The target is a DUF5082 domain-containing protein from Bacillaceae.

Target sequence: MSLASIDSQIRSMNSSINGLRGQVLQKQEEVRRLERAISEISGLQGDYEESRKYWQDIDLTAQTWKGELADKFDAFRNGELSASFKDVSQDEVQRVLDALEQAKGMLVAEIDSCQMQMATKQSSLDRLRADRKKELQS

Starting nanobody, numbered sequentially along the chain: QVQLQESGGGLVQAGGSLRLSCAASGNLSRFYAMGWYRQAPGKEREFVAAIGRIGITEYADSVKGRFTISRDNAKNTVYLQMNSLKPEDTAVYYCASIGSDYWGQGTQVTVSS

The predicted pose of the binder on its target:
Amino acid sequence: MSLASIDSQIRSMNSSINGLRGQVLQKQEEVRRLERAISEISGLQGDYEESRKYWQDIDLTAQTWKGELADKFDAFRNGELSASFKDVSQDEVQRVLDALEQAKGMLVAEIDSCQMQMATKQSSLDRLRADRKKELQS
Amino acid sequence: QVQLQESGGGLVQAGGSLRLSCAASGNLSRFYAMGWYRQAPGKEREFVAAIGRIGITEYADSVKGRFTISRDNAKNTVYLQMNSLKPEDTAVYYCASIGSDYWGQGTQVTVSS
Repeated sequence: MSLASIDSQIRSMNSSINGLRGQVLQKQEEVRRLERAISEISGLQGDYEESRKYWQDIDLTAQTWKGELADKFDAFRNGELSASFKDVSQDEVQRVLDALEQAKGMLVAEIDSCQMQMATKQSSLDRLRADRKKELQS
Repeated sequence: QVQLQESGGGLVQAGGSLRLSCAASGNLSRFYAMGWYRQAPGKEREFVAAIGRIGITEYADSVKGRFTISRDNAKNTVYLQMNSLKPEDTAVYYCASIGSDYWGQGTQVTVSS
């Protein structure tokens, strides 16, 4: 294998590893945002349960609140949420928490996949550098 | 500030087994895949195995079926179970975080024929 070909492959491998590193960093930040949202919504769920005696006479169904809860989550994620969850049923809050945990699980699996690729590509890069050293010595 | 410390290396006869451990300080395991690499004298460092936060694994072809990587996130520790060891497995084994450039100091594994 020529020196020029080895150098081209080294550059390609470095570019691939850097792209994967960027994806991992972006997805890790998304996981942190989801973890904060889960923690905050879980805290509201606790407050809702403690305040239940004040809200027991509110006649709301989980079906009525399903779409609006998704909209409230988006506002909360973007830092726009100032609304309380006073009118949100316990079942609706739990469904949001479950969806957030599922989204987090998918992101963590994607991070793991990216990092497995990085690990094996690093070994390929080490081999290319060794091949380059041999080519220079011959 | 993260530190990785390997242990469990030693001298073993071909066909034998060793278990390496890697203890990490700090919160590194929360966000990173961990792996094992090895370097024999006069050779480049090569990938051995890696394990992700949720347990996805990858192995070099040369160790598949003989080595098993695992992690205990509660103990902040990664393990490499090495079975059916061969003289060509002789190397310094390094624990590493994938993509964040933290490396242990290494532990020597020597497999005699």

All structures and effects here come from structure prediction and its scoring of the interface, and none has been confirmed by experiment.

The first variant, I51F/E58T, is far inferior to the starting design by the score. In the binder's CDR2, Ile51 only grazes the target's Met116, while Glu58 lies against Met116 and Thr120. The variant cannot be placed reliably, so the cost could come from the bulkier ring, the shorter threonine or both. The starting design stays as the template, the best design so far.

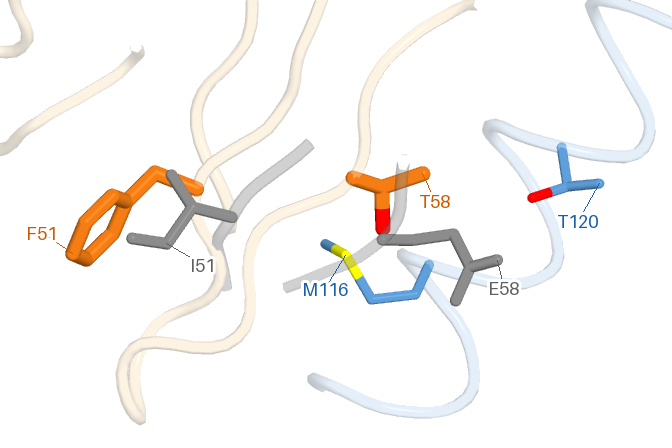
I51F and E58T near the target's Met116 and Thr120, with old side chains in gray, new ones in orange and target residues in blue. Here and below, any dashes link polar atoms that lie close in one sampled model; a bond that most other predictions lack is treated as absent in the text.

With G52K/I56Q, predicted binding is sharply reduced. The binder's Gly52 sits at the edge of contact with the target's Asp112 and Met116, and Ile56 brushes those residues and Ala109. Lysine might seem a natural partner for the aspartate, but no dependable pose emerges. A long side chain may not fit where glycine had none.

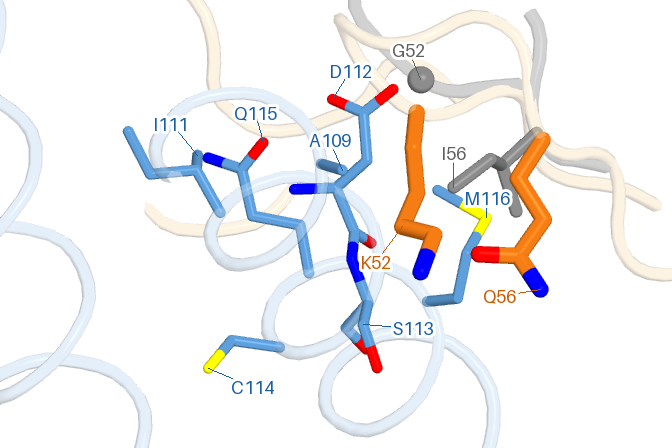
G52K and I56Q laid onto the template's pose, by the target's Ala109, Asp112 and Met116.

G52K/G99E is also expected to reduce affinity greatly. The same lysine now comes with a glutamate in CDR3, where Gly99 skims the target's Arg21 and Met118. Each edit offers an opposite charge to a target neighbour, yet the binding geometry becomes uncertain. Both also replace glycine, possibly costing space or loop flexibility.

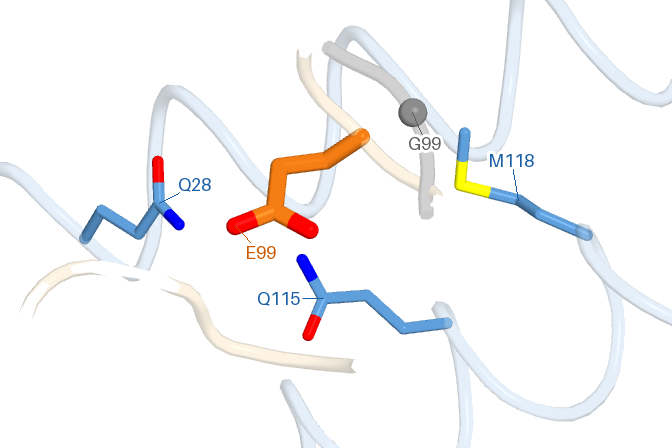
G99E laid onto the template's pose, near the target's Gln28, Gln115 and Met118.

The modelled interface deteriorates badly with A33Y/G52R. Ala33, in the binder's CDR1, rests against the target's Gln115 and shares a backbone hydrogen bond with it. The edits put large side chains at two small positions facing the same stretch of helix. Crowding is plausible, though there is no trustworthy pose to confirm it.

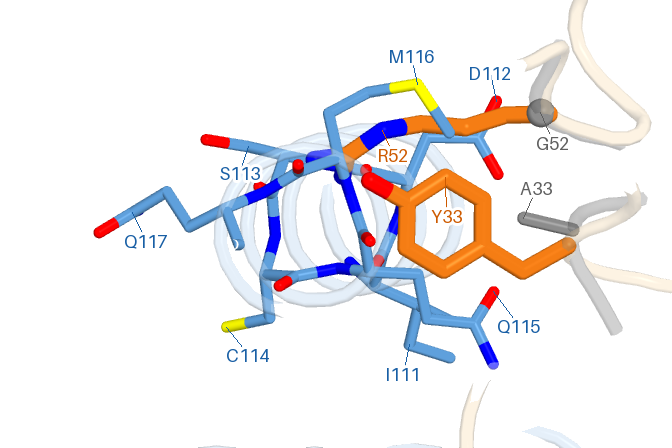
A33Y and G52R laid onto the template's pose, beside the target's Ile111 to Gln117.

G52S/R53I proves far inferior by the score. Serine is a modest addition at binder position 52, while isoleucine removes the charge of Arg53, which has a backbone hydrogen bond with the target's Asp112. A positive residue may be useful beside that acid, but the variant's placement is unreliable and neither edit can be singled out.

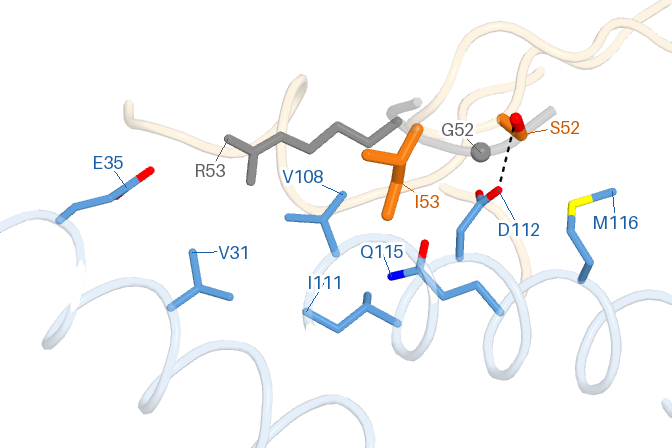
G52S and R53I with target residues including Val108, Asp112 and Met116.

For I98E/G99K, predicted binding is heavily reduced. The binder's Ile98 lies against the target's Gln115 and Ala119, with Gly99 just reaching Arg21 and Met118. No convincing complex forms in the model. Glutamate is probably a poor substitute for a hydrophobic contact, and lysine could bring its charge close to the target's arginine.

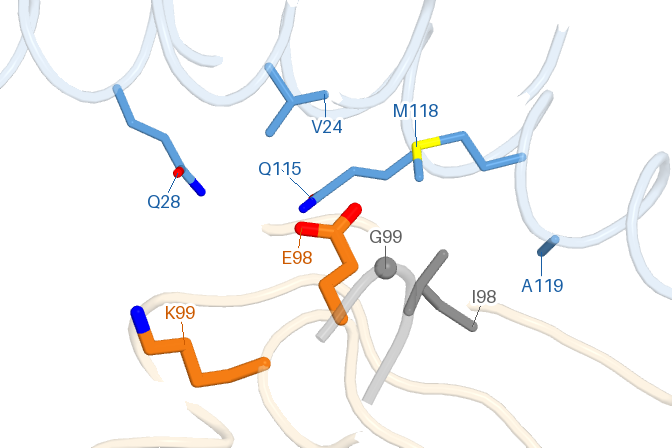
I98E and G99K laid onto the template's pose, near the target's Gln115, Met118 and Ala119.

F31Y/G52T is expected to reduce affinity by a wide margin. In CDR1, Phe31 leans on the target's Arg32 and has a backbone hydrogen bond with Gln28. Tyrosine adds only a hydroxyl, while threonine introduces a branched side chain near the target's Asp112 and Met116. The pose becomes uncertain, and the contacts do not explain so large an effect.

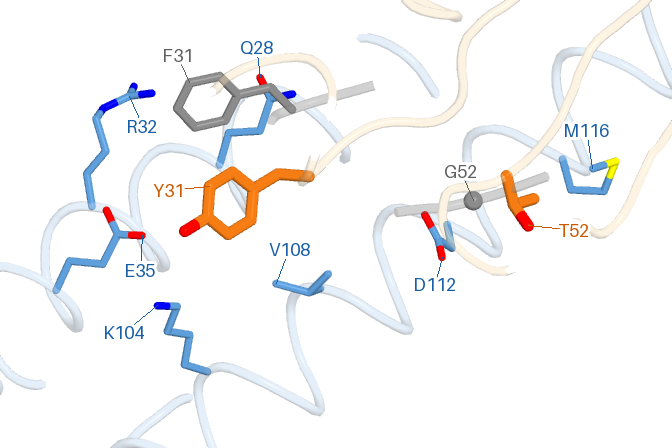
F31Y and G52T with target residues including Gln28, Arg32, Asp112 and Met116.

With F31R/S100F, the modelled interface improves. The binder's Ser100 had no consistent contact, whereas Phe100 settles against the target's Arg21, Val24 and Leu25. An aromatic ring suits these aliphatic side chains and the hydrocarbon stem of arginine. The binder's Arg31 keeps the backbone hydrogen bond with Gln28, but trades packing against the target's Arg32 for an uncomfortable pairing of positive charges. Elsewhere, the binder's Glu58 leaves Met116. The new CDR3 packing is the likelier source of the gain, although the edits are not tested apart. This variant becomes the template.

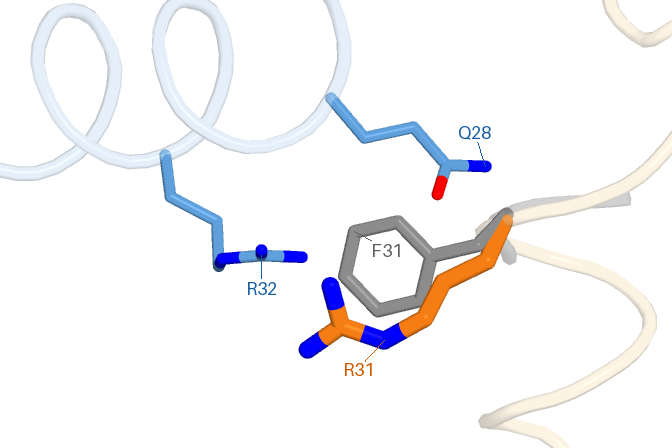
F31R beside the target's Gln28 and Arg32.

R31L/A50Y is far inferior to the new template by the score. Leucine would remove the repulsion between the binder's Arg31 and the target's Arg32. Tyrosine, however, is much larger than the binder's Ala50, which already touches the target's Met116. The model finds no reliable arrangement, perhaps because the ring has too little room.

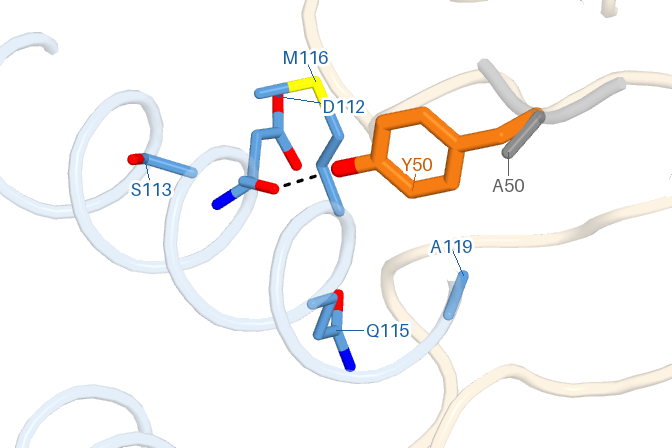
A50Y near the target's Gln115, Met116 and Ala119.

Predicted binding is strongly reduced with G52I/E58R. Isoleucine puts a branched hydrocarbon where the binder's glycine approaches Asp112 and Met116, and arginine reverses the charge of Glu58, which rests against the target's Thr120. With no dependable pose, excess bulk and altered charge both remain possible causes.

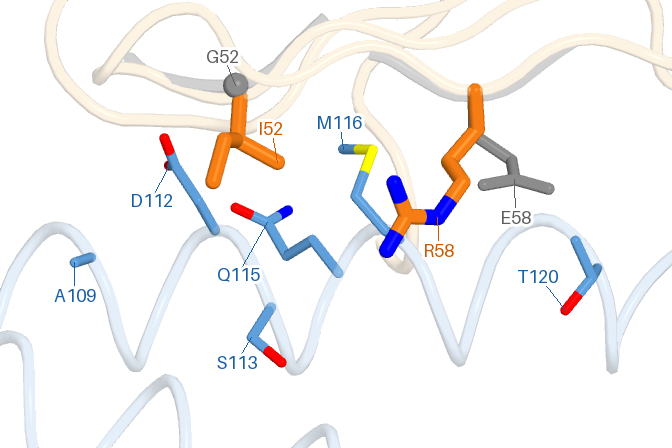
G52I and E58R laid onto the template's pose, near the target's Asp112, Met116 and Thr120.

Under Y32R/F100H, the modelled interface deteriorates severely. The binder's Tyr32 lies against the target's Gln115, and Phe100 covers Arg21, Val24 and Leu25. The variant cannot be positioned with confidence. Swapping a flat ring for a flexible charge, and phenylalanine for the more polar histidine, may weaken packing in CDR1 and CDR3 at once.

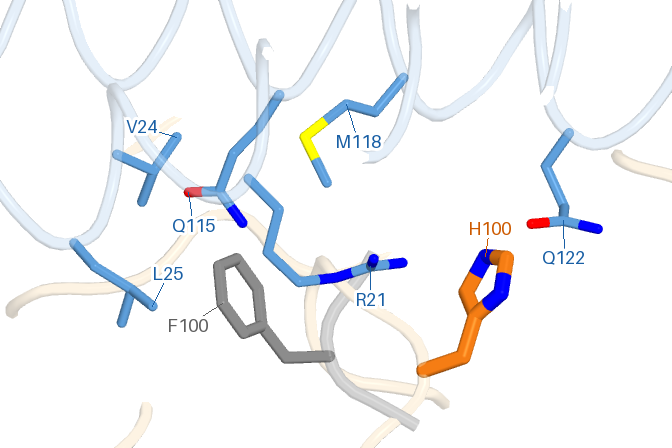
F100H laid onto the template's pose, by the target's Arg21, Val24 and Leu25.

G52I/E58M is expected to reduce affinity substantially. Binder position 58, facing the target's Thr120, now receives a neutral side chain, and again no credible pose results. Charge reversal is therefore not needed for such a loss. Suspicion falls on the shared Ile52, although both variants also give up Glu58.

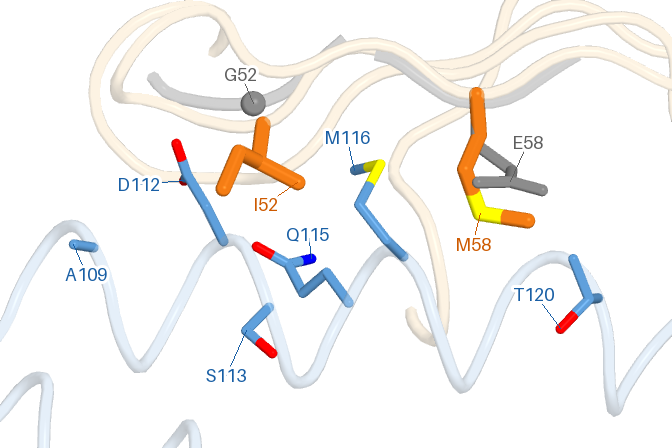
G52I and E58M laid onto the template's pose, near the target's Asp112, Met116 and Thr120.

A33H/F100V comes out far inferior by the score. The nanobody adopts a different pose: His33 abandons the target's Gln115 to lie against Gly22 and Leu25 and hydrogen bond with Gln26. Val100 has a backbone hydrogen bond with the target's Asn18 in place of the ring's contacts with Arg21, Val24 and Leu25. Histidine may be too large for the original site and valine too short, and the new contacts apparently do not compensate.

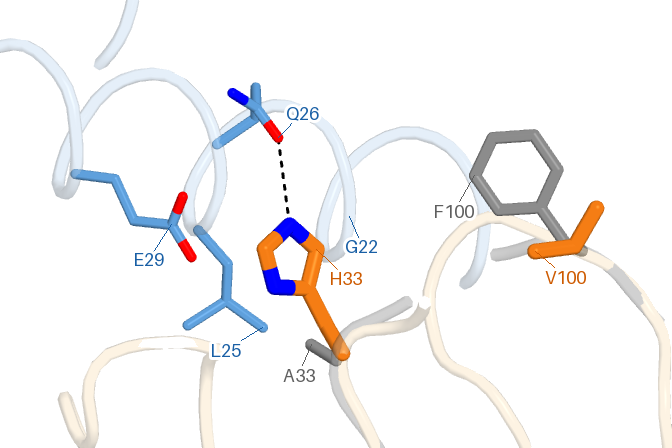
A33H and F100V, with the old binder laid onto the new pose, by the target's Gly22, Leu25, Gln26 and Glu29.

With R53I/F100R, predicted binding is reduced. Ile53 preserves the arginine's contact with the target's Val108 and its backbone hydrogen bond with Asp112, and now also rests against that aspartate. Arg100 finds no lasting partner, leaving the patch of Arg21, Val24 and Leu25 that phenylalanine covered. This seems the likelier cost, and a new salt bridge from the binder's Arg31 to the target's Glu35 does not offset it.

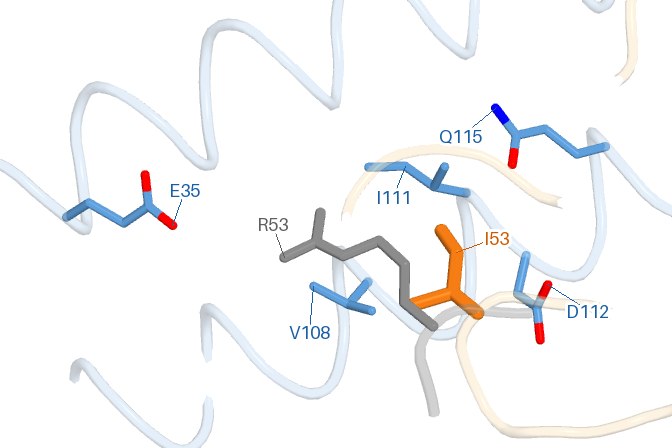
R53I with target residues including Val108, Ile111 and Asp112.

G52S/I54T is expected to enhance affinity. The binder's Ser52 makes firm contact with the target's Met116, which glycine only grazed. Thr54 gives up the isoleucine's contact with Ala109 and backbone hydrogen bond with Asp112, and the pose shifts. The binder's Arg31 loses its bond with Gln28 but gains a salt bridge to Glu35 and contact with Val108, while approaching the positive Lys104. In CDR3, Ile98 leaves the target's Ala119 and Gly99 loses a backbone hydrogen bond with Arg21.

Serine also appeared in the much poorer G52S/R53I, so its effect seems to depend on its surroundings. Perhaps the smaller Thr54 lets the loop resettle around it. Both edits pass into the template.

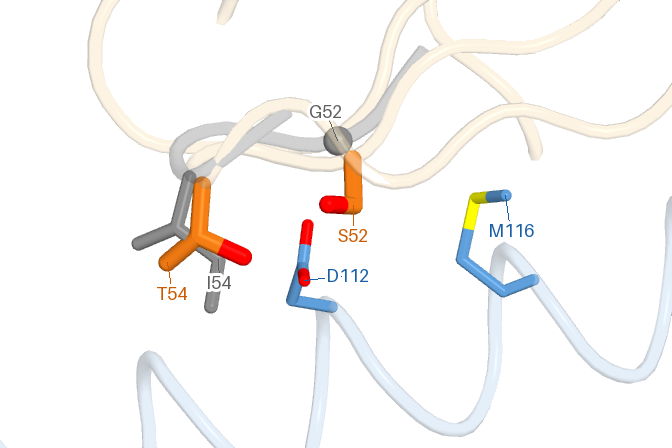
G52S and I54T, with the old binder laid onto the new pose, beside the target's Asp112 and Met116.

The best design overall carries F31R/G52S/I54T/S100F. It is far superior to the starting nanobody by the score, and its predicted interface is moderately confident.

Final sequence: QVQLQESGGGLVQAGGSLRLSCAASGNLSRRYAMGWYRQAPGKEREFVAAISRTGITEYADSVKGRFTISRDNAKNTVYLQMNSLKPEDTAVYYCASIGFDYWGQGTQVTVSS

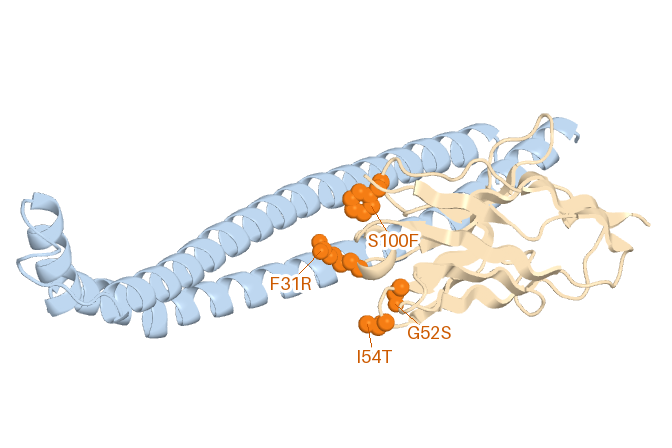
The final complex, with the target in pale blue, the binder in pale orange and side chains that differ from the start as orange spheres.

On this helical target, the predictions favor small binder residues facing the stretch from Asp112 to Met116. Ala33 has backbone hydrogen bonds with Asp112 and Gln115, while Ala50 and Ser52 meet Met116, as does the longer Glu58. Nearby, the binder's Arg53 holds Ala109 and Asp112, and Ile98 lies against Gln115 and Met118.

Aromatic rings are favored around that centre. The binder's Phe100 covers the target's Val24, Leu25, Gln28 and Ile111. Tyr32 hydrogen bonds with Gln28 and touches Val108 and Ile111, and framework Phe47 spans Ala119, Gln122 and Ser123, with a backbone hydrogen bond to Asp126. Charges complete the modelled interface, pairing the binder's Arg31, Glu44 and Asp61 with the target's Glu35, Arg129 and Arg127, respectively. Like charges remain close at the binder's Arg31 and Glu46, opposite Lys104 and Asp126.

Since every edit came in a pair, the warnings are tentative. The predictions argue against bulky side chains at binder positions 33, 50 and 52, and against added charges at 98 and 99. At position 100, they favor a large hydrophobic ring over a short, polar or charged residue.